# A nanobody against a Thermoplasmata oxidoreductase domain

Our target is an oxidoreductase molybdopterin-binding domain-containing protein from Thermoplasmata, possibly just one domain of it. Our binder is a nanobody of 116 residues. Every structure and binding outcome we discuss is computed, and none is measured.

Here is the target: MNKKEAIVSAVAFFLLATGITSNAYLHLRHIEKGDYISIGNEKVYIDDIFETCGIMTFEVNEKGVMKNYTGALLSDIINMSHIENPQEHKYVIIASDGYQKTVEWKDMMNGIITEEKRIIFPNLPRAFWIRDVIKIEVM

And here is the starting nanobody: EVQLQASGGGLVQAGGSLRLSCAASRSLDDFRYIGWYRQAPGKQRELVASINKVGKTAYPDSVKGRFAISRDNAENTVYLQMNSLKPEDTAVYYCNTYDRRKREFWGQGTQVTVSS

Predicted structure:
Amino acid sequence: MNKKEAIVSAVAFFLLATGITSNAYLHLRHIEKGDYISIGNEKVYIDDIFETCGIMTFEVNEKGVMKNYTGALLSDIINMSHIENPQEHKYVIIASDGYQKTVEWKDMMNGIITEEKRIIFPNLPRAFWIRDVIKIEVM
Amino acid sequence: EVQLQASGGGLVQAGGSLRLSCAASRSLDDFRYIGWYRQAPGKQRELVASINKVGKTAYPDSVKGRFAISRDNAENTVYLQMNSLKPEDTAVYYCNTYDRRKREFWGQGTQVTVSS
């Protein structure tokens, strides 16, 4: 076995070992990571939201059919995001296509986000029930 | 597999109290959240209380201030204290859980009947 063959074999073995180790690390990170929304500059993961925030269900009438929406309270999500004086801010809910609506703290106190990242405000018109939410800006 | 056993239902006069128990076959720390639901005849099943992994609770307006959910991790049991009961609280009450793999598990229901 010449030097070049030994070096190539050692490099191949090292790459296989790092691949195994890297795969295990990514698997552990996948457990800790997942889908998220941004609150200001902070990523807030959906799994963390559902483990730490209050869970509510709202029954709504959708064109004569009663439907239940289950999700996490938006006020709890804002509180976990370390925003000072949350009641003094306005909140801009932004969808992936750029659609957005501005709401007040009292609306956040009565709203939820579903696991599918839809926000439901039972006390506001349907135009405020934004799908595919990616970000909430704090004003 | 998760088994949930709900108990504590019964007949009670309006204004009275009941405490429901939901015993789980696994540690409560395995669940993202645990909920109590109720279903009256002809109505959809509705959430009446939830408690998440860190102990945060939530209630719909219809029961807020009257119902309290709590957990006892040592006994793998979740409780629903129901006070100031009204006839409209009459329903079959179910506990459910939602695990880290986003699977729902439901217990058998316990009947609560509130007479006027």
């Amino acid at each position: 076995m010449n030097k070049k063959e030994a070096i190539v074999s050692a490099v191949a073995f090292f790459l296989l070992a790092t691949g195994i180790t890297s795969n295990a690390y990514l698997h552990l990170r996948h457990i800790e990571k997942g889908d998220y929304i941004s609150i200001g500059n902070e990523k807030v993961y959906i799994d963390d939201i559902f483990e730490t925030c209050g869970i509510m269900t709202f029954e709504v009438n959708e064109k004569g059919v009663m439907k239940n929406y289950t999700g996490a309270l938006l006020s709890d999500i804002i509180n976990m995001s370390h925003i000072e004086n949350p009641q003094e801010h306005k909140y801009v809910i932004i969808a992936s296509d750029g659609y957005q609506k501005t709401v007040e703290w009292k609306d956040m106190m009565n709203g939820i986000i579903t696991e599918e990242k839809r926000i439901i405000f039972p006390n506001l018109p349907r135009a405020f029930w934004i799908r595919d939410v990616i970000k909430i800006e704090v004003m | 597999e998760v088994q949930l056993q709900a108990s504590g239902g019964g007949l009670v006069q309006a204004g009275g109290s009941l405490r429901l128990s939901c015993a789980a076959s696994r540690s409560l720390d395995d669940f993202r959240y645990i909920g109590w639901y109720r279903q009256a005849p002809g109505k959809q099943r509705e959430l009446v209380a939830s408690i998440n992994k860190v102990g945060k609770t939530a209630y719909p307006d219809s029961v807020k201030g009257r119902f309290a959910i709590s957990r006892d991790n040592a006994e793998n049991t979740v409780y629903l204290q129901m006070n100031s009961l009204k006839p409209e609280d009459t329903a079959v009450y179910y506990c459910n859980t939602y695990d880290r793999r986003k699977r729902e598990f439901w217990g058998q229901g316990t009947q609560v009947t509130v007479s006027s």

We number straight along each chain, without an antibody numbering scheme. Let's see how the nanobody sits. In CDR1, R32 forms salt bridges with the target's D47 and E115, while Y33 rests on its F50 and I55. CDR2 follows the target from the end of a helix, at E51 and T52, through a loop and onto a strand at I55, making hydrogen bonds to its backbone. The binder's framework joins in, with L47 against the target's M56 and T57.

Each design is made from the best one so far, which we call the parent sequence, and is compared with it.

## CDR1 and the acidic helix

We begin with R32K. Besides its salt bridges, this arginine lies against the target's F50 and E51. If the binder undergoes R32K, its complex with the target is predicted to form more readily. Lysine keeps all those contacts and also packs against the target's D47, and the binder's V54 gains a backbone hydrogen bond to the target's E51. A slimmer side chain with the same charge probably settles in more easily. K32 goes into the parent sequence.

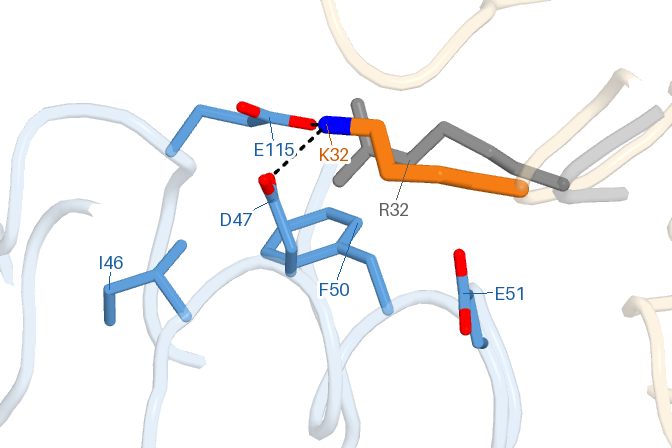
R32K beside the target's D47, F50, E51 and E115, with the old side chain gray, the new one orange and target residues blue. Here and below, any dashes link polar atoms that lie close in one sampled model; a bond that most other predictions lack is treated as absent in the text.

Next door is Y33N, replacing the ring that rests on the target's F50 and I55. Here's the takeaway: predicted binding deteriorates sharply. The model finds no dependable way to place the binder. Asparagine is short and polar, and presumably cannot cover two hydrophobic side chains as tyrosine does. We keep Y33.

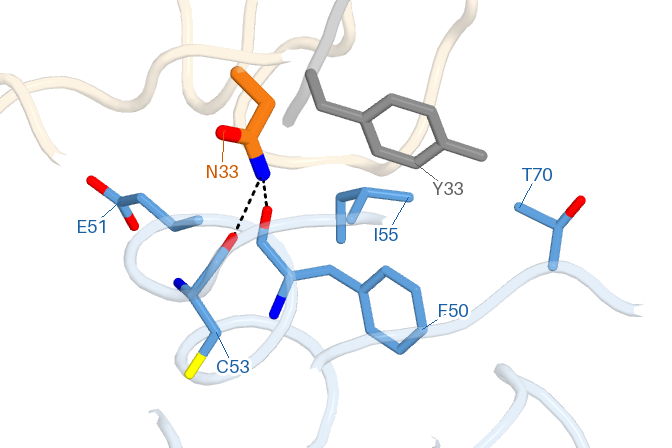
Y33N near the target's F50 and I55.

Now take K32H, which removes the lysine bridging the target's D47 and E115. Against the target, K32H makes for a far worse binder in the prediction, with no reliable docking. Histidine is shorter and mostly uncharged at neutral pH, so it likely lacks both the reach and the charge that lysine and arginine offer. K32 stays.

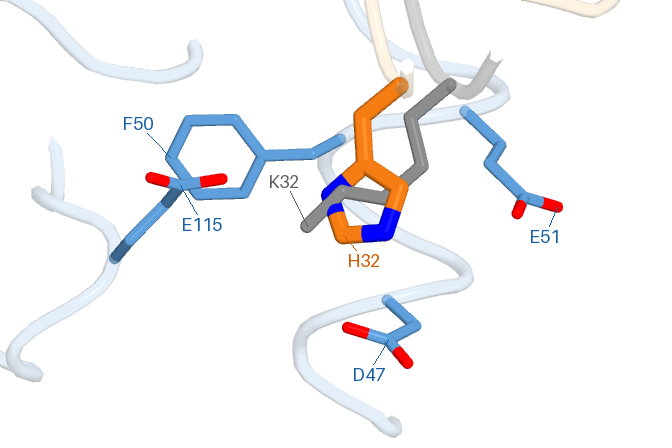
K32H among the target's D47, F50, E51 and E115.

## CDR2 and the turn from helix to strand

In N52L we replace an asparagine that sits against the target's E51 and T52 and hydrogen-bonds to the backbone from E51 to C53. With this substitution, the complex is expected to form far less readily. The binder's placement becomes uncertain. Leucine may be too bulky and branched for a spot so close to the target's main chain, so we set it aside.

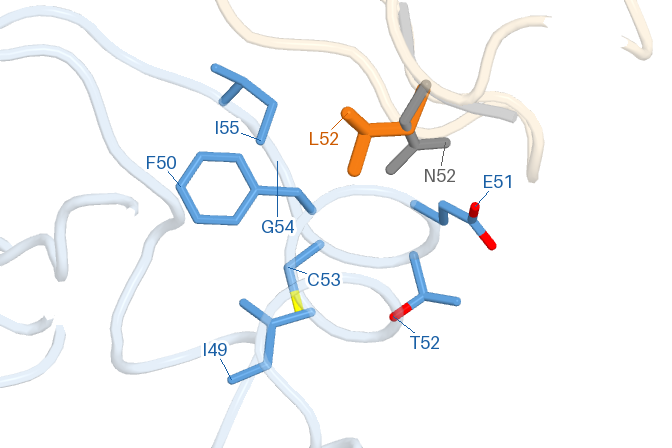
N52L laid onto the parent's pose, beside the target's E51, T52, C53 and G54.

What about S50G? This serine touches the target's I55 and hydrogen-bonds to its backbone. The takeaway is that modelled binding deteriorates severely, and no convincing pose emerges. Glycine has no side chain to supply either contact, and it may also loosen the binder's own strand. The parent sequence keeps its serine.

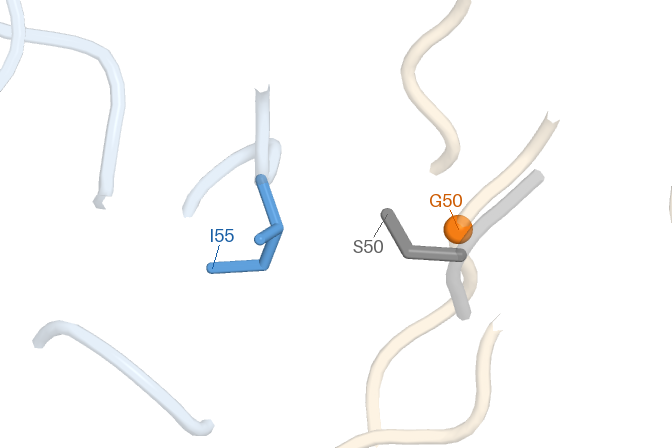
S50G opposite the target's I55.

The next design is K32R+N52Y+K56N. In the parent sequence, K32 bridges the target's D47 and E115, N52 bonds to the backbone around its T52, and K56 touches its C53 and G54 while pairing with D76. Together these make for a much worse predicted binder, which the model cannot dock with any certainty. Arginine at 32 was tolerated at the start, so suspicion falls on crowding by tyrosine or the loss of charge at 56. We can't separate the effects, and none of the three is kept.

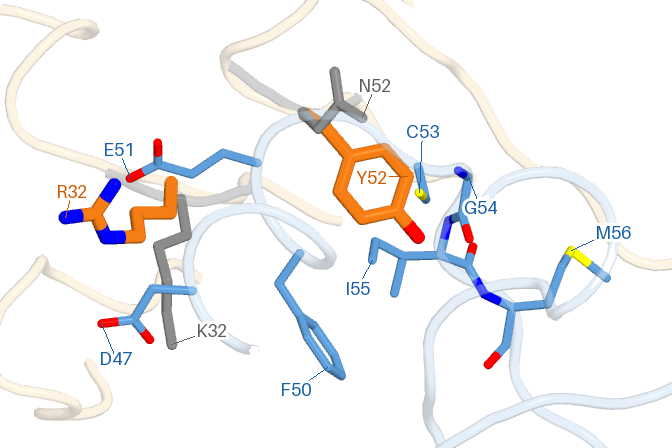
N52Y and K32R laid onto the parent's pose, near the target's D47, F50, E51 and C53.

## The arginines of CDR3

With R101K, we change a residue that has no lasting contact with the target. The complex is predicted to form about as readily as before. Lysine finds no steady partner either, so a swap that preserves charge probably matters little here. The parent sequence is unchanged.

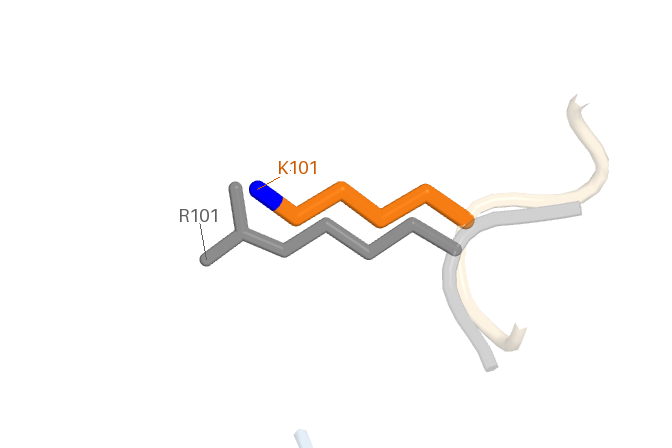
R101K, with no target residue close enough to be drawn.

One position back is R100T. This arginine lies against the target's D47 and forms salt bridges with both D47 and E51. Here's the takeaway for R100T: computed binding deteriorates. Threonine only grazes the target's E51. Farther away, the binder's S50 loses its packing on the target's I55, and V54 loses its backbone bond to the target's E51. A long, positive side chain on the acidic helix seems to help seat CDR2 as well. We keep R100.

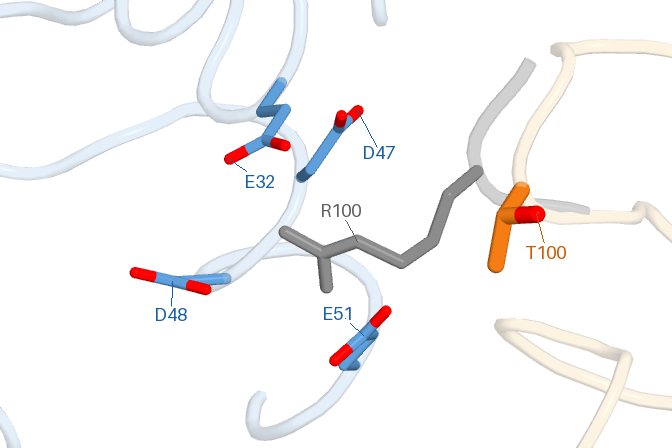
R100T facing the target's E32, D47, D48 and E51.

## CDR2 and CDR3 on either side of the helix

We return to the asparagine that bonds to the target's backbone from E51 to C53, this time with N52A. Against the target, N52A makes for a better predicted binder. Alanine gives up those hydrogen bonds but still touches the target's E51 and T52, and the binder's V54 now packs against that E51 too. So the bonds are dispensable, and size may matter more. A small side chain plausibly lets the loop nestle closer, which fits the poor showing of leucine and of the design containing tyrosine. A52 joins the parent sequence.

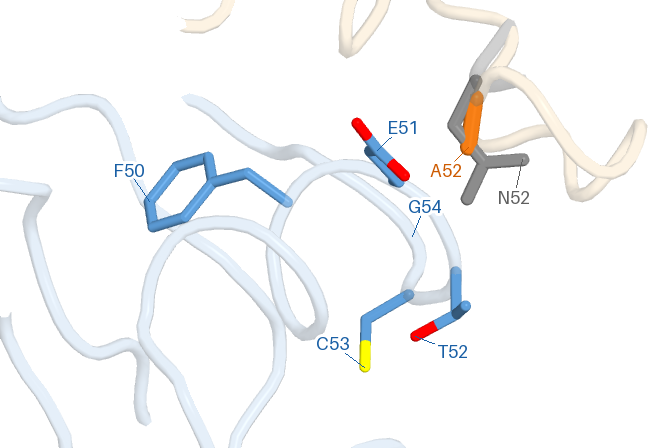
N52A beside the target's E51, T52 and C53.

Now consider S50N+K56R+K102R. S50 holds the target's I55, K56 touches its C53 and pairs with D76, and K102, in CDR3, just brushes its D35. If the binder undergoes all three, the complex is expected to form less readily. N50 touches the target's I55 without the hydrogen bond. R56 keeps its salt bridge and adds contact with the target's T52, while R102 pairs with its E115. Meanwhile, A52 loses contact with the target's E51, and R100 loses packing on the target's D47 and a salt bridge to D48. We can't assign blame from this design alone, and it is dropped.

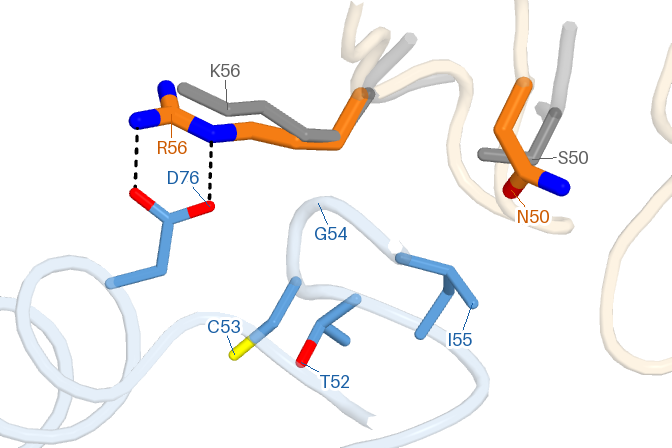
K56R and S50N along the target's T52, C53, G54, I55 and D76.

Let's take K102R by itself, replacing the lysine that brushes the target's D35. The takeaway: predicted binding holds steady. Arginine gains a salt bridge to the target's D47 and rests against its E115. The contacts don't explain why that brings no gain, though exposed salt bridges often barely repay the cost of shedding water. The parent sequence stays as it is.

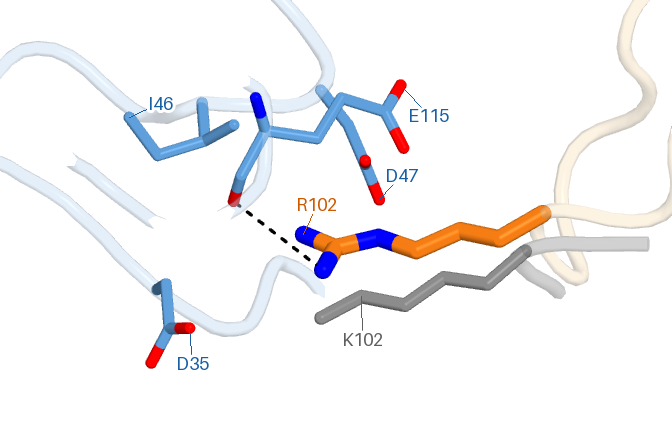
K102R near the target's D35, D47 and E115.

Likewise, here is K56R alone, at the lysine that touches the target's C53 and pairs with D76. It makes for an essentially unchanged binder in the model. Arginine keeps the salt bridge, spreads over the target's T52, C53, G54 and D76, and hydrogen-bonds to the T52 backbone. But A52 and R100 lose the same contacts as in the triple substitution, so gains and losses may cancel. That earlier decline therefore seems to involve S50N or the combination. We stay with K56.

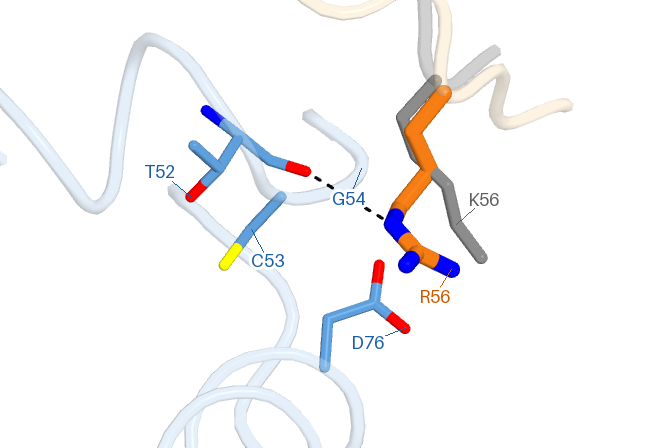
K56R beside the target's T52, C53, G54 and D76.

Next comes D29S+Y98Q+K102R. D29, in CDR1, has no steady target contact, Y98 in CDR3 lies against the target's E115, and K102 skims its D35. With these substitutions, the complex is predicted to form more readily. Q98 hydrogen-bonds to the target's E115, while R102 packs against that residue, bonds to its backbone and pairs with the target's D47. The binder's L47 loses contact with the target's T57.

S29 still has no partner, although removing a negative charge may help near such an acidic surface. Since K102R alone was neutral, the gain probably needs at least one of the other substitutions. All three enter the parent sequence.

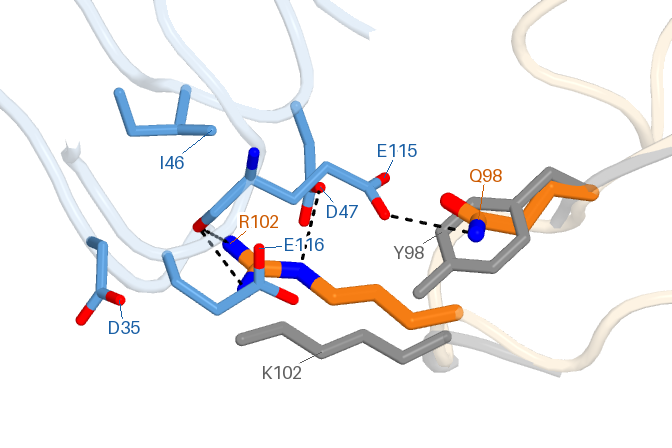
K102R and Y98Q around the target's D35, D47 and E115.

## The target's strand and its neighbouring loop

We move to I34T+S50N+Y59G. I34, in CDR1, makes no steady contact, S50 touches and hydrogen-bonds to the target's I55, and Y59, in CDR2, only grazes its M56. Here's the takeaway: modelled binding improves. This time N50 keeps both the packing and the backbone bond, and the binder's L47 regains the target's T57. T34 stays off the target, and G59 remains a marginal contact.

The direct contacts say little about the gain. Perhaps the substitutions at 34 and 59 adjust the binder's shape so that asparagine fits, but none is tested alone. We carry all three forward.

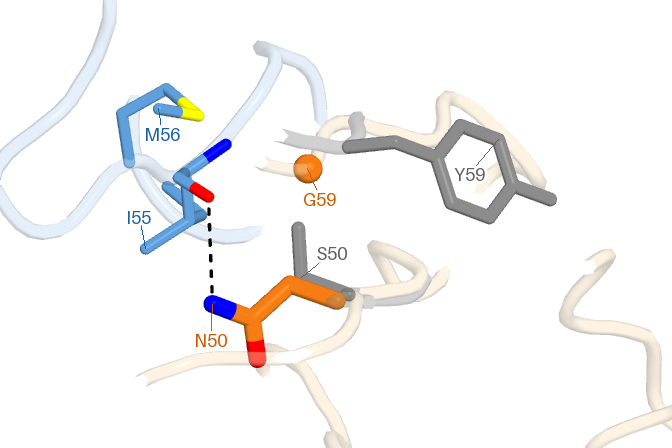
S50N and Y59G alongside the target's I55 and M56.

Now take Y33K+V54I+K56E. Y33 covers the target's F50 and I55, V54 packs on its E51 and T52 with a backbone bond to E51, and K56 touches its C53 and pairs with D76. Against the target, this makes for a far worse predicted binder, with no trustworthy pose. Lysine puts a charge on a hydrophobic patch, glutamate faces an acid, and isoleucine adds bulk to a close contact. Any of them could contribute, and we keep none.

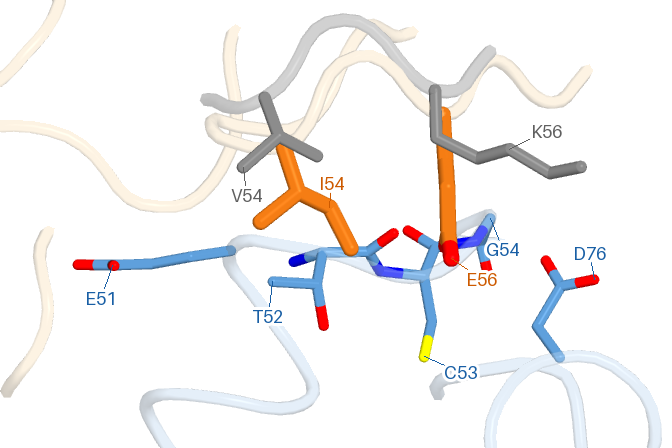
K56E and V54I laid onto the parent's pose, near the target's E51, T52 and D76.

## The interface as a whole

The best design carries D29S+R32K+I34T+S50N+N52A+Y59G+Y98Q+K102R. It is predicted to bind far better than the starting nanobody, and the model is confident of its interface.

Here is its sequence: EVQLQASGGGLVQAGGSLRLSCAASRSLSDFKYTGWYRQAPGKQRELVANIAKVGKTAGPDSVKGRFAISRDNAENTVYLQMNSLKPEDTAVYYCNTQDRRRREFWGQGTQVTVSS

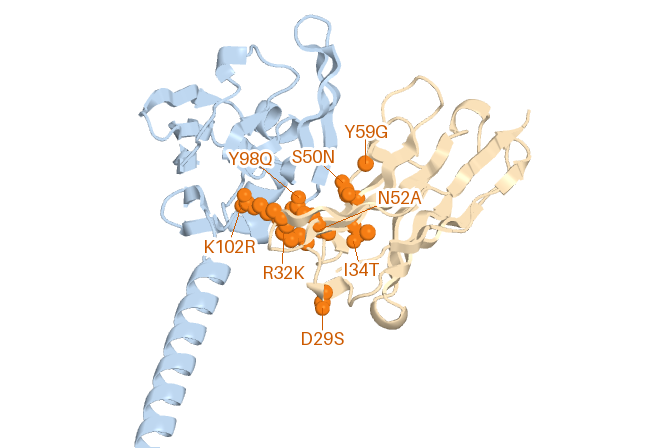
The final complex, with the target pale blue, the binder pale orange and side chains that differ from the start as orange spheres.

So what does this target want? The predictions favor long, positive side chains facing its acids. That means lysine at binder position 32 for the target's D47 and E115, arginine at 100 for its D48 and E51, and lysine or arginine at 56 for its D76. Q98 and R102 also suit the target's E115, though their benefit appears only as part of a group.

Between the charges, the predictions favor close fit. The binder's Y33 covers the target's F50 and I55, and a small alanine at 52 sits where K53 and V54 bond to the backbone of the target's E51. Position 50 needs a small polar side chain that can bond to the backbone of the target's I55: serine, or asparagine in suitable surroundings. The binder's L47 and A58 complete the contact along the target's M56.

They disfavor losing the ring at 33, the charge at 32 or 100, or the side chain at 50. They also argue against bulk at 52 and, less certainly, against giving up the positive charge at 56. And extra contacts alone are no promise of better predicted binding.